Mutating a minibinder against endoribonuclease YbeY

A phenylalanine on a surface loop, next to an arginine, was the most distinctive residue of this site on the bacterial endoribonuclease YbeY. Beside that loop lay a group of strands and a tyrosine-bearing helix. All structures and binding changes described here were computed, and none was observed in an experiment.

Target sequence: MEILVKSRVKGEGLKPSLVRRVAKKVLETEGYREVQVSILFCSDPYIKRLNKEYREVDTSTDVLAFSMHEGRFPKVHPEILGDVVISLETASCQARRFRHSLDEEIALLVVHGILHLLGYDHLKKKDKELMRRKEKEILRVISRKVRK

Starting binder, 93 residues: EKDSLFFSAEAYYKAAKKKLKEFKKDKKGLSPDERDDLKAVIKKLAVPIELSSYDDEDAEKAPEILEEALGAKNKAELIEGLEELIKLFEKLR

Predicted starting complex, target first:
Amino acid sequence: MEILVKSRVKGEGLKPSLVRRVAKKVLETEGYREVQVSILFCSDPYIKRLNKEYREVDTSTDVLAFSMHEGRFPKVHPEILGDVVISLETASCQARRFRHSLDEEIALLVVHGILHLLGYDHLKKKDKELMRRKEKEILRVISRKVRK
Amino acid sequence: EKDSLFFSAEAYYKAAKKKLKEFKKDKKGLSPDERDDLKAVIKKLAVPIELSSYDDEDAEKAPEILEEALGAKNKAELIEGLEELIKLFEKLR
Repeated sequence: MEILVKSRVKGEGLKPSLVRRVAKKVLETEGYREVQVSILFCSDPYIKRLNKEYREVDTSTDVLAFSMHEGRFPKVHPEILGDVVISLETASCQARRFRHSLDEEIALLVVHGILHLLGYDHLKKKDKELMRRKEKEILRVISRKVRK
Repeated sequence: EKDSLFFSAEAYYKAAKKKLKEFKKDKKGLSPDERDDLKAVIKKLAVPIELSSYDDEDAEKAPEILEEALGAKNKAELIEGLEELIKLFEKLR
């Protein structure tokens, strides 16, 4: 299992090892083992531009997922799931708003993005509830590991 | 991880080159499905090229090529758009 983590911004609180650990845990929990995912952290303006350019939605967002298996493209590389883009600024803001650590909020956004790559669609009520339950369970596990 | 290409970039590049060869061999015009497939290939390749780019100027080229290709009126213009993306990816390698 390979998780590429890249950042276009200097994120003082960003821990690539945590991001990889969270992503691996989500994927393992969902029954995936030999897969590849790329994760990009960026600014709010950058992710908003991507959302407008590629999703045709002119609104702010915290996470974008670009699934390799979405649409009409042939399944040439079943091991490559796709790309996740996360606003580090939004993660920091939400951590303060919800009184979460930055680590917990980044983990939540990583889980959310991975579930989107796997085909969960938050616009469907059933998937939205399932996604929330999976996010909560993974955060609970990660929070225990973070404690001293 | 600096200078690393996204896993999807190499995969879409290989698929795009294969599709390009197939479409160039076929002298027929594009069916609606073939046109949609080619536009989908162009869009699928443009995303990881932008995400993998360090230079904002190079990153902006991918969505510009996509926008022009989505407005393409014929096979030749779509092929040109795909060729431009392939060249842009090869610059990143």

The binder met the target's strands with its N-terminal segment and the start of helix 1. Helix 2 ran from the target's Arg72 and Phe73 to its Tyr54, which helix 3 also reached. Mutations always refer to the binder, and each variant was compared with the template, the best design up to that point.

Variant 1. Leu51Phe/Tyr54Arg/Glu60Gln replaced a leucine nestled against target Leu50, Phe66, Asp83 and Val85, a tyrosine grazing target Lys6 and Arg8, and a glutamate with no regular partner. Predicted binding went down sharply, and no reliable pose emerged. The ring may have crowded the leucine's pocket, or those basic residues may have repelled the arginine.

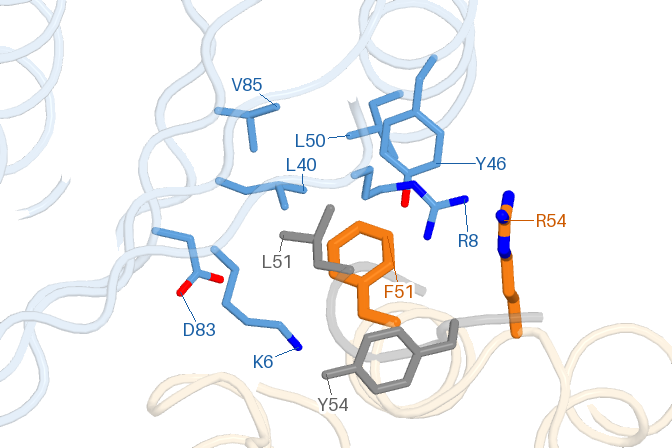
Leu51Phe/Tyr54Arg near target Lys6, Arg8, Leu50 and Asp83, with old side chains gray, new ones orange and target residues blue. Only one of the repeated predictions is pictured each time, with dashes for its possible hydrogen bonds; the description keeps to bonds found in a majority of the models.

Variant 2. Phe6Val/Ser8Phe/Val47Phe altered a ring lying across target Leu4, Lys6, Ser38, Leu40 and Asp83, a serine hydrogen-bonded to that Asp83, and a valine against target Tyr54 and Phe66. I'd call it a heavy loser for predicted binding. The binder could not be placed with confidence, perhaps because it lost bulk on the strands and gained it where room was short.

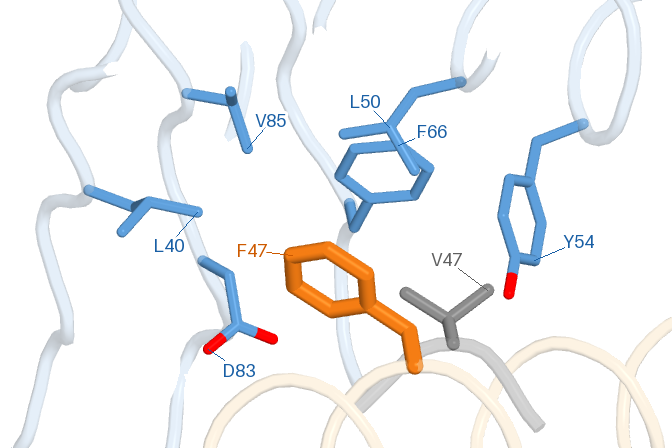
Val47Phe among target Leu50, Tyr54 and Phe66.

Variant 3. Glu1Asp/Leu5Lys/Ser8Glu/Val47Thr changed two residues that only brushed target Lys6 and Leu4, along with the same serine and valine. Under these mutations, modelled affinity moved far downward, leaving no dependable pose. Glutamate would probably be repelled by target Asp83, and threonine would bring a hydroxyl to an aromatic patch.

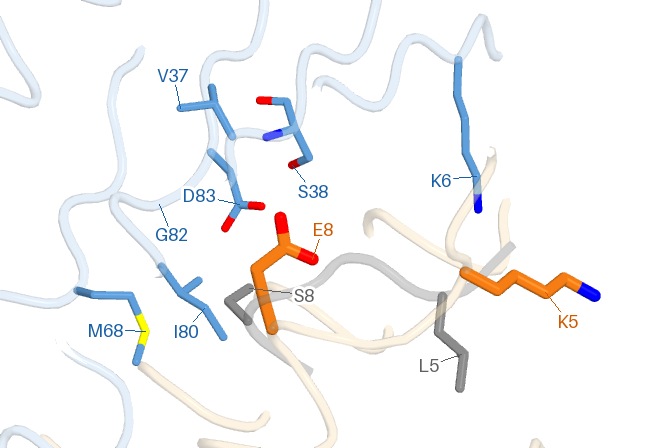
Ser8Glu/Leu5Lys near target Lys6, Ser38 and Asp83.

Variant 4. Asp33Glu/Asp37Ser/Glu60His replaced both helix 2 aspartates that formed salt bridges with target Arg72, plus the unengaged Glu60. The variant's predicted affinity sank below the template's. None of the new residues held a contact, and binder Asp56 lost its bridge to target Arg8. Releasing Arg72 was a likely cost, since even the still acidic Glu33 failed to pair with it.

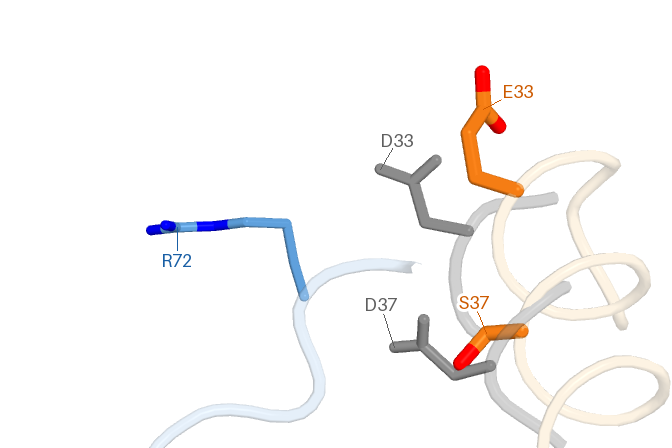
Asp37Ser/Asp33Glu beside target Arg72.

Variant 5. Tyr12Phe/Asp37Glu/Ala62Gly involved a tyrosine resting on target Met68 and Phe73, one partner of target Arg72, and an alanine skimming target Tyr54. Computed binding went down steeply, with no trustworthy pose. The contacts did not explain so large a loss from such modest changes, though glycine can loosen a helix.

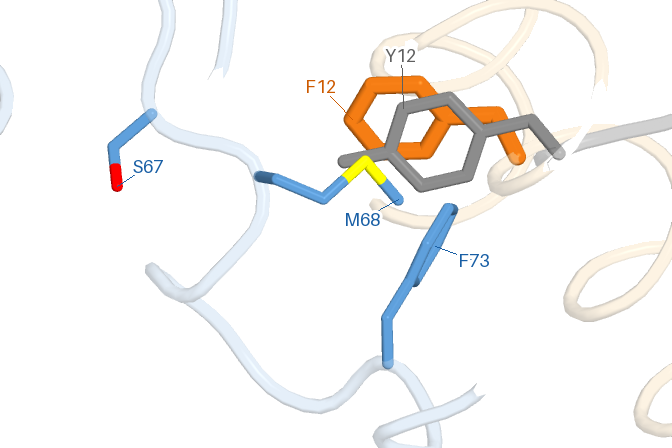
Tyr12Phe near target Ser67, Met68 and Phe73.

Variant 6. Ser8Glu/Asp33Ser/Asp37Asn/Val41Thr replaced the serine bonded to target Asp83, both acids at target Arg72, and a valine touching target Phe73. I'd rate this a severe loser for predicted binding. No convincing complex formed. Neutralizing the arginine's partners while adding an acid near Asp83 plausibly spoiled two polar pairings at once.

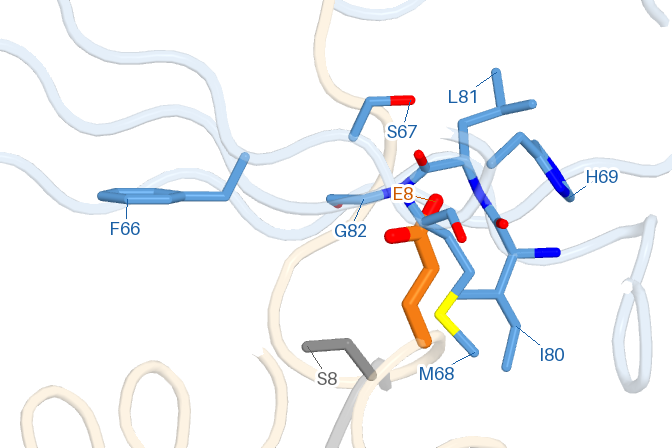
Ser8Glu laid onto the earlier design's pose, near target Phe66, Ser67, Met68 and Gly82.

Variant 7. Leu5Val/Phe7Tyr/Ala11Lys changed a leucine grazing target Leu4, a ring against target Glu2, Leu4, Gln36, Val37 and Ile80, and an alanine on target His77. Under this set, expected affinity moved downward. Tyr7 kept the ring's contacts and its backbone bond to target Ser38, while Lys11 touched target Ile80 as well as His77. Binder Asp33 lost its salt bridge, but the local contacts offered no clear cause.

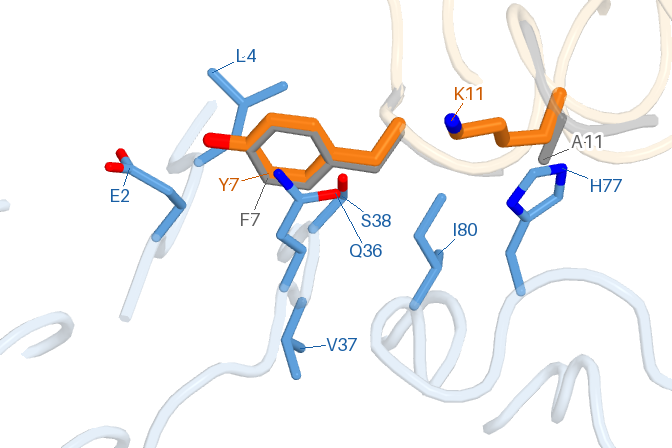
Phe7Tyr/Ala11Lys against target Leu4, Gln36, His77 and Ile80.

Variant 8. Glu1Gln/Asp33Ser/Glu57Asp altered a glutamate brushing target Lys6, one acid paired with target Arg72, and a residue without a steady partner. The variant's predicted affinity stayed about level, and the template was retained. Ser33 hydrogen-bonded to Arg72, suggesting that the charge at 33 was dispensable while binder Asp37 remained.

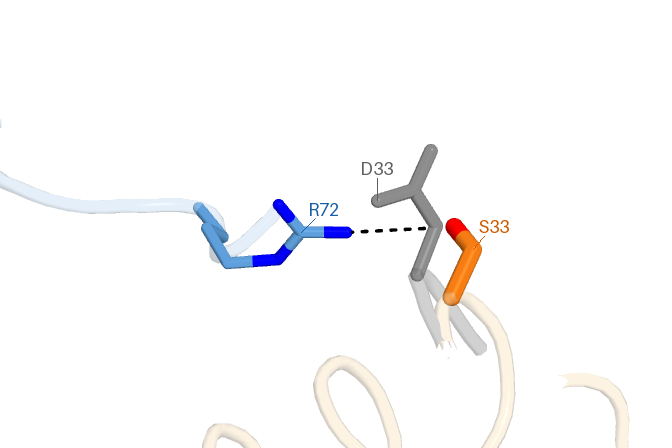
Asp33Ser beside target Arg72.

Variant 9. Ala15Ile/Val47Leu/Glu50Val changed an alanine on target Phe73 and the valine on target Tyr54 and Phe66. It also removed a glutamate that bridged to target Arg49, bonded to Tyr54 and touched Leu50, though it lay near the like-charged Glu53. Modelled binding went down. Ile15 added target Val76 and Leu47 kept the valine's partners, but Val50 hardly reached the target. Binder Lys44, Asp56 and Pro63 also lost contacts, so this combination may have seated the binder less well.

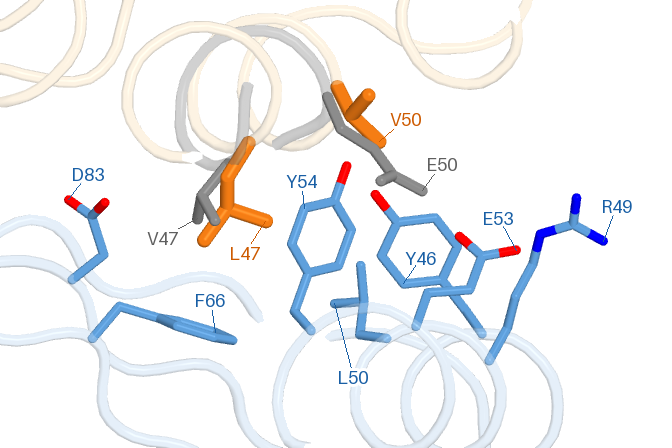
Glu50Val/Val47Leu near target Arg49, Glu53, Tyr54 and Phe66.

Variant 10. Phe6Trp/Tyr12Asp/Asp56Asn replaced the ring over target Leu4 and Leu40, the tyrosine on target Met68 and Phe73, and the acid paired with target Arg8. I'd call it a major loser for predicted binding. The pose was left unresolved. Tryptophan may have been too large, and aspartate was a poor chemical match for methionine and phenylalanine.

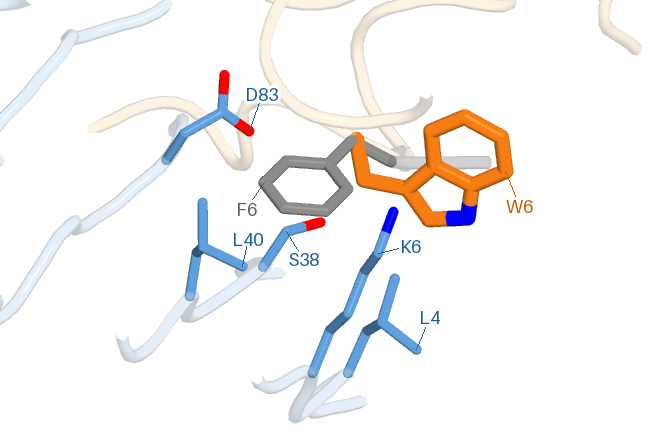
Phe6Trp laid onto the earlier design's pose, near target Leu4, Lys6, Ser38, Leu40 and Asp83.

Variant 11. Ala15Ile/Asp36Leu/Ala40Glu changed the alanine on target Phe73, an aspartate just brushing target Arg72, and an alanine with no lasting contact. Under these mutations, predicted affinity moved upward, and the variant became the template. Ile15 met target Val76, Leu36 lay along Arg72, and Glu40 covered target Gly71 through Phe73 while bonding to the Arg72 backbone. Binder Lys19 and Asp37 gained Phe73 as Tyr12 released it. Fuller enclosure of the loop probably helped, though no mutation could take sole credit.

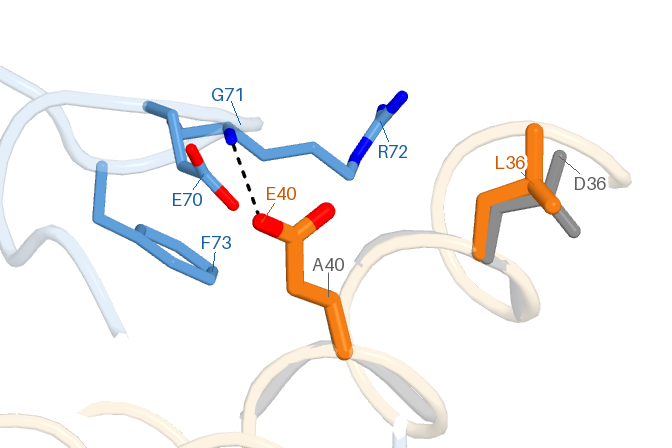
Ala40Glu/Asp36Leu at target Gly71, Arg72 and Phe73.

Variant 12. Lys19Asp/Lys44His/Leu66Arg replaced a lysine on target Phe73, another bonded to the target Ser67 backbone, and a helix 3 leucine on target Tyr54. The variant's computed affinity fell below the template's. Arg66 still touched Tyr54, but Asp19 and His44 disengaged, and binder positions 33, 36 and 40 lost loop contacts. The shorter side chains probably lacked the lysines' reach.

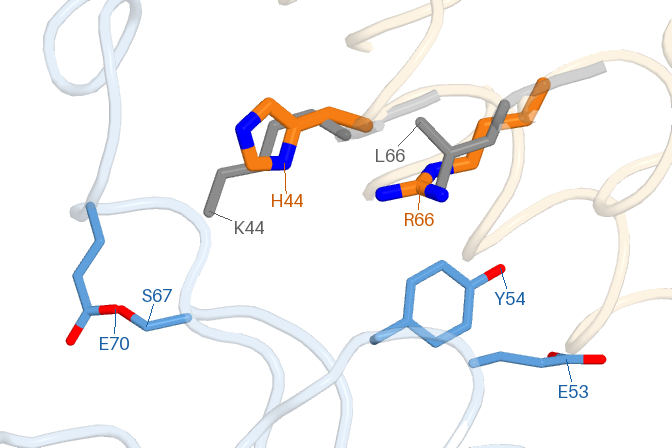
Leu66Arg/Lys44His near target Glu53, Tyr54, Ser67 and Glu70.

Variant 13. Asp37Tyr/Val41Met/Ala46Leu enlarged the aspartate engaging target Arg72 and Phe73, the valine on Phe73, and an alanine against target Tyr54. Predicted binding went down greatly. Tyr37 and Met41 still touched Phe73, but the salt bridge was gone, Leu46 scarcely met Tyr54, and binder Phe7 lost its backbone bond to target Ser38. The added bulk may have displaced the binder.

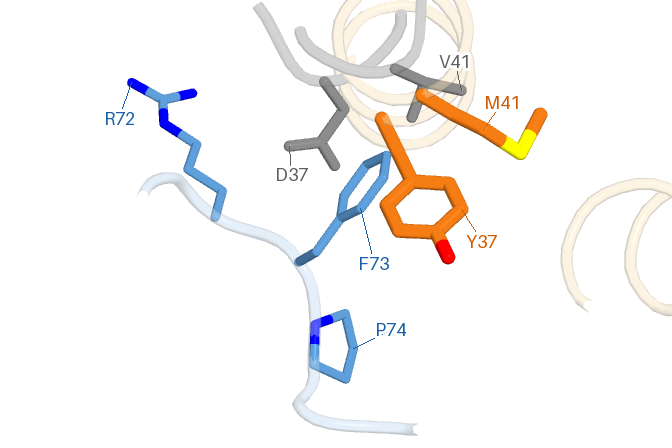
Asp37Tyr/Val41Met at target Arg72, Phe73 and Pro74.

Variant 14. Asp3Pro/Val47Leu/Pro48Glu altered an unengaged aspartate, the valine on target Tyr54 and Phe66, and a helix 2 proline grazing target Asp83. I'd call it a winner for predicted binding, and it became the template. Pro3 made no steady contact, and Leu47 kept the same partners. Glu48 sat near the like-charged Asp83, binder Ser8 lost its bond there, and Leu51 lost some packing. The contacts did not explain the gain, but removing a proline may have steadied the helix.

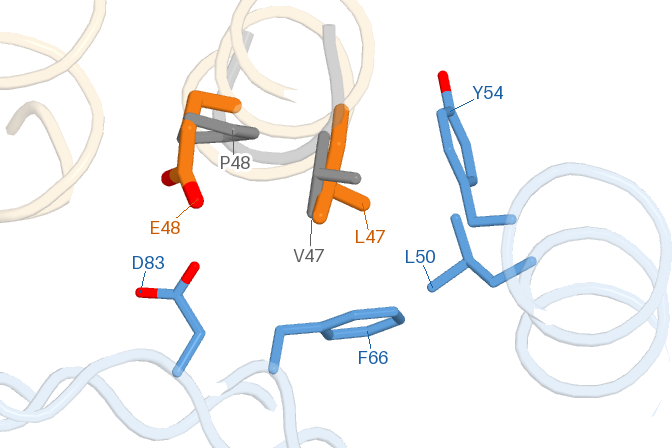
Val47Leu/Pro48Glu near target Tyr54, Phe66 and Asp83.

Variant 15. Tyr12Leu/Asp37Trp/Tyr54Asp/Pro63Asn replaced the tyrosine on target Met68, the aspartate at target Arg72 and Phe73, a tyrosine now lying against target Lys6 and Arg8, and a proline on target Glu53. Under this set, modelled affinity moved far downward, and no credible pose remained. As with the earlier mutations of Asp37, losing that short acid was a plausible contributor.

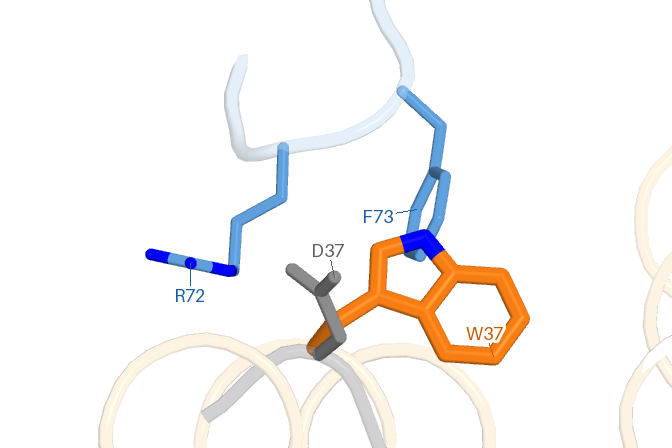
Asp37Trp laid onto the earlier design's pose, beside target Arg72 and Phe73.

Variant 16. Ala11Gly/Ala46Ser/Glu50Val/Ser52Asn changed an alanine on target Met68 and His77, an alanine backbone-bonded to target Tyr54, the glutamate between target Arg49 and Glu53, and an unengaged serine. The variant's predicted affinity rose above the template's, and it was carried forward. Gly11 made a backbone bond with His77, Ser46 added a hydrogen bond and packing with Tyr54, and Asn52 stayed free. Val50 packed against Tyr54, unlike in variant 9, and binder Ser8 regained target Asp83. Smaller residues at 11 and 50 may have allowed a closer fit in this background.

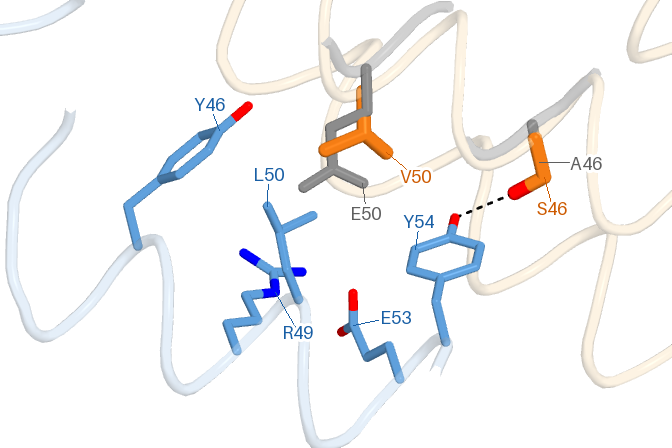
Glu50Val/Ala46Ser near target Tyr46, Arg49, Glu53 and Tyr54.

Variant 17. Ser4Pro/Lys19Leu/Glu40Tyr replaced a serine backbone-bonded to target Lys6, the lysine on target Phe73, and the glutamate spanning target Gly71 through Phe73. Computed binding stayed roughly put, and the template stood. Pro4 kept the bond, and Leu19 and Tyr40 kept the packing, although the hydrogen bond from position 40 disappeared. Coverage of the loop seemed to matter more than charge at 19 and 40.

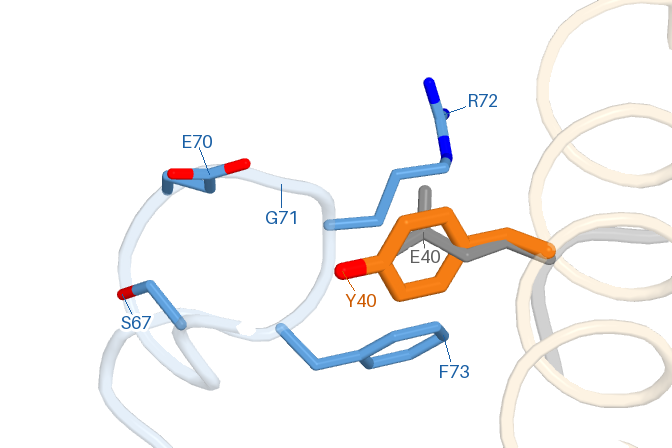
Glu40Tyr against target Gly71, Arg72 and Phe73.

The best design was variant 16, which also carried the mutations of variants 11 and 14. It was predicted to bind far better than the starting binder, with a confidently modelled interface.

Final binder: EKPSLFFSAEGYYKIAKKKLKEFKKDKKGLSPDERLDLKEVIKKLSLEIVLNSYDDEDAEKAPEILEEALGAKNKAELIEGLEELIKLFEKLR

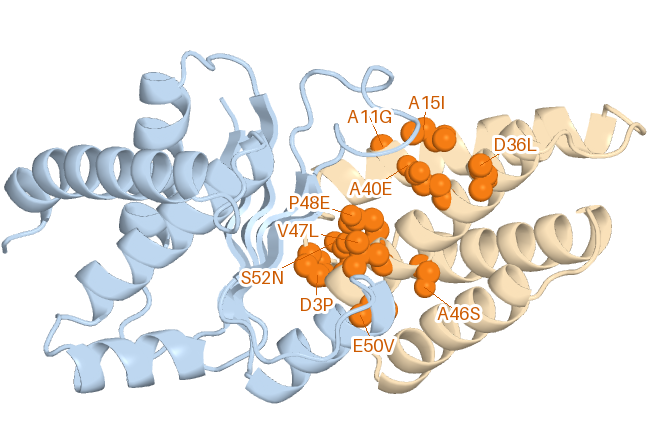
The whole final complex, with the target pale blue, the binder pale orange and side chains that differ from the start as orange spheres.

The predictions favored a binder that held three areas of YbeY, though grouped mutations left individual preferences tentative. On the target's strands, they favored phenylalanines at binder positions 6 and 7, a small serine at 8 facing target Asp83, and leucine at 51. At the target's Arg72 and Phe73 loop, they favored Asp37, since every variant replacing it fared worse. Around it were binder Gly11, Tyr12, Ile15, Leu36 and Val41, with side chains at 19 and 40 long enough to reach the loop. At target Tyr54, they favored a small polar residue at binder position 46 and aliphatic ones at 47, 50 and 66, although Leu47 and Val50 appeared in both better and worse variants.

The predictions argued against resizing binder Phe6, replacing Tyr12 or Asp37, placing an acid or a ring at 8, and adding rings at 47 or 51. Salt bridges were not equally valuable: those from binder positions 33 and 50 could be given up in suitable combinations without a predicted loss of binding.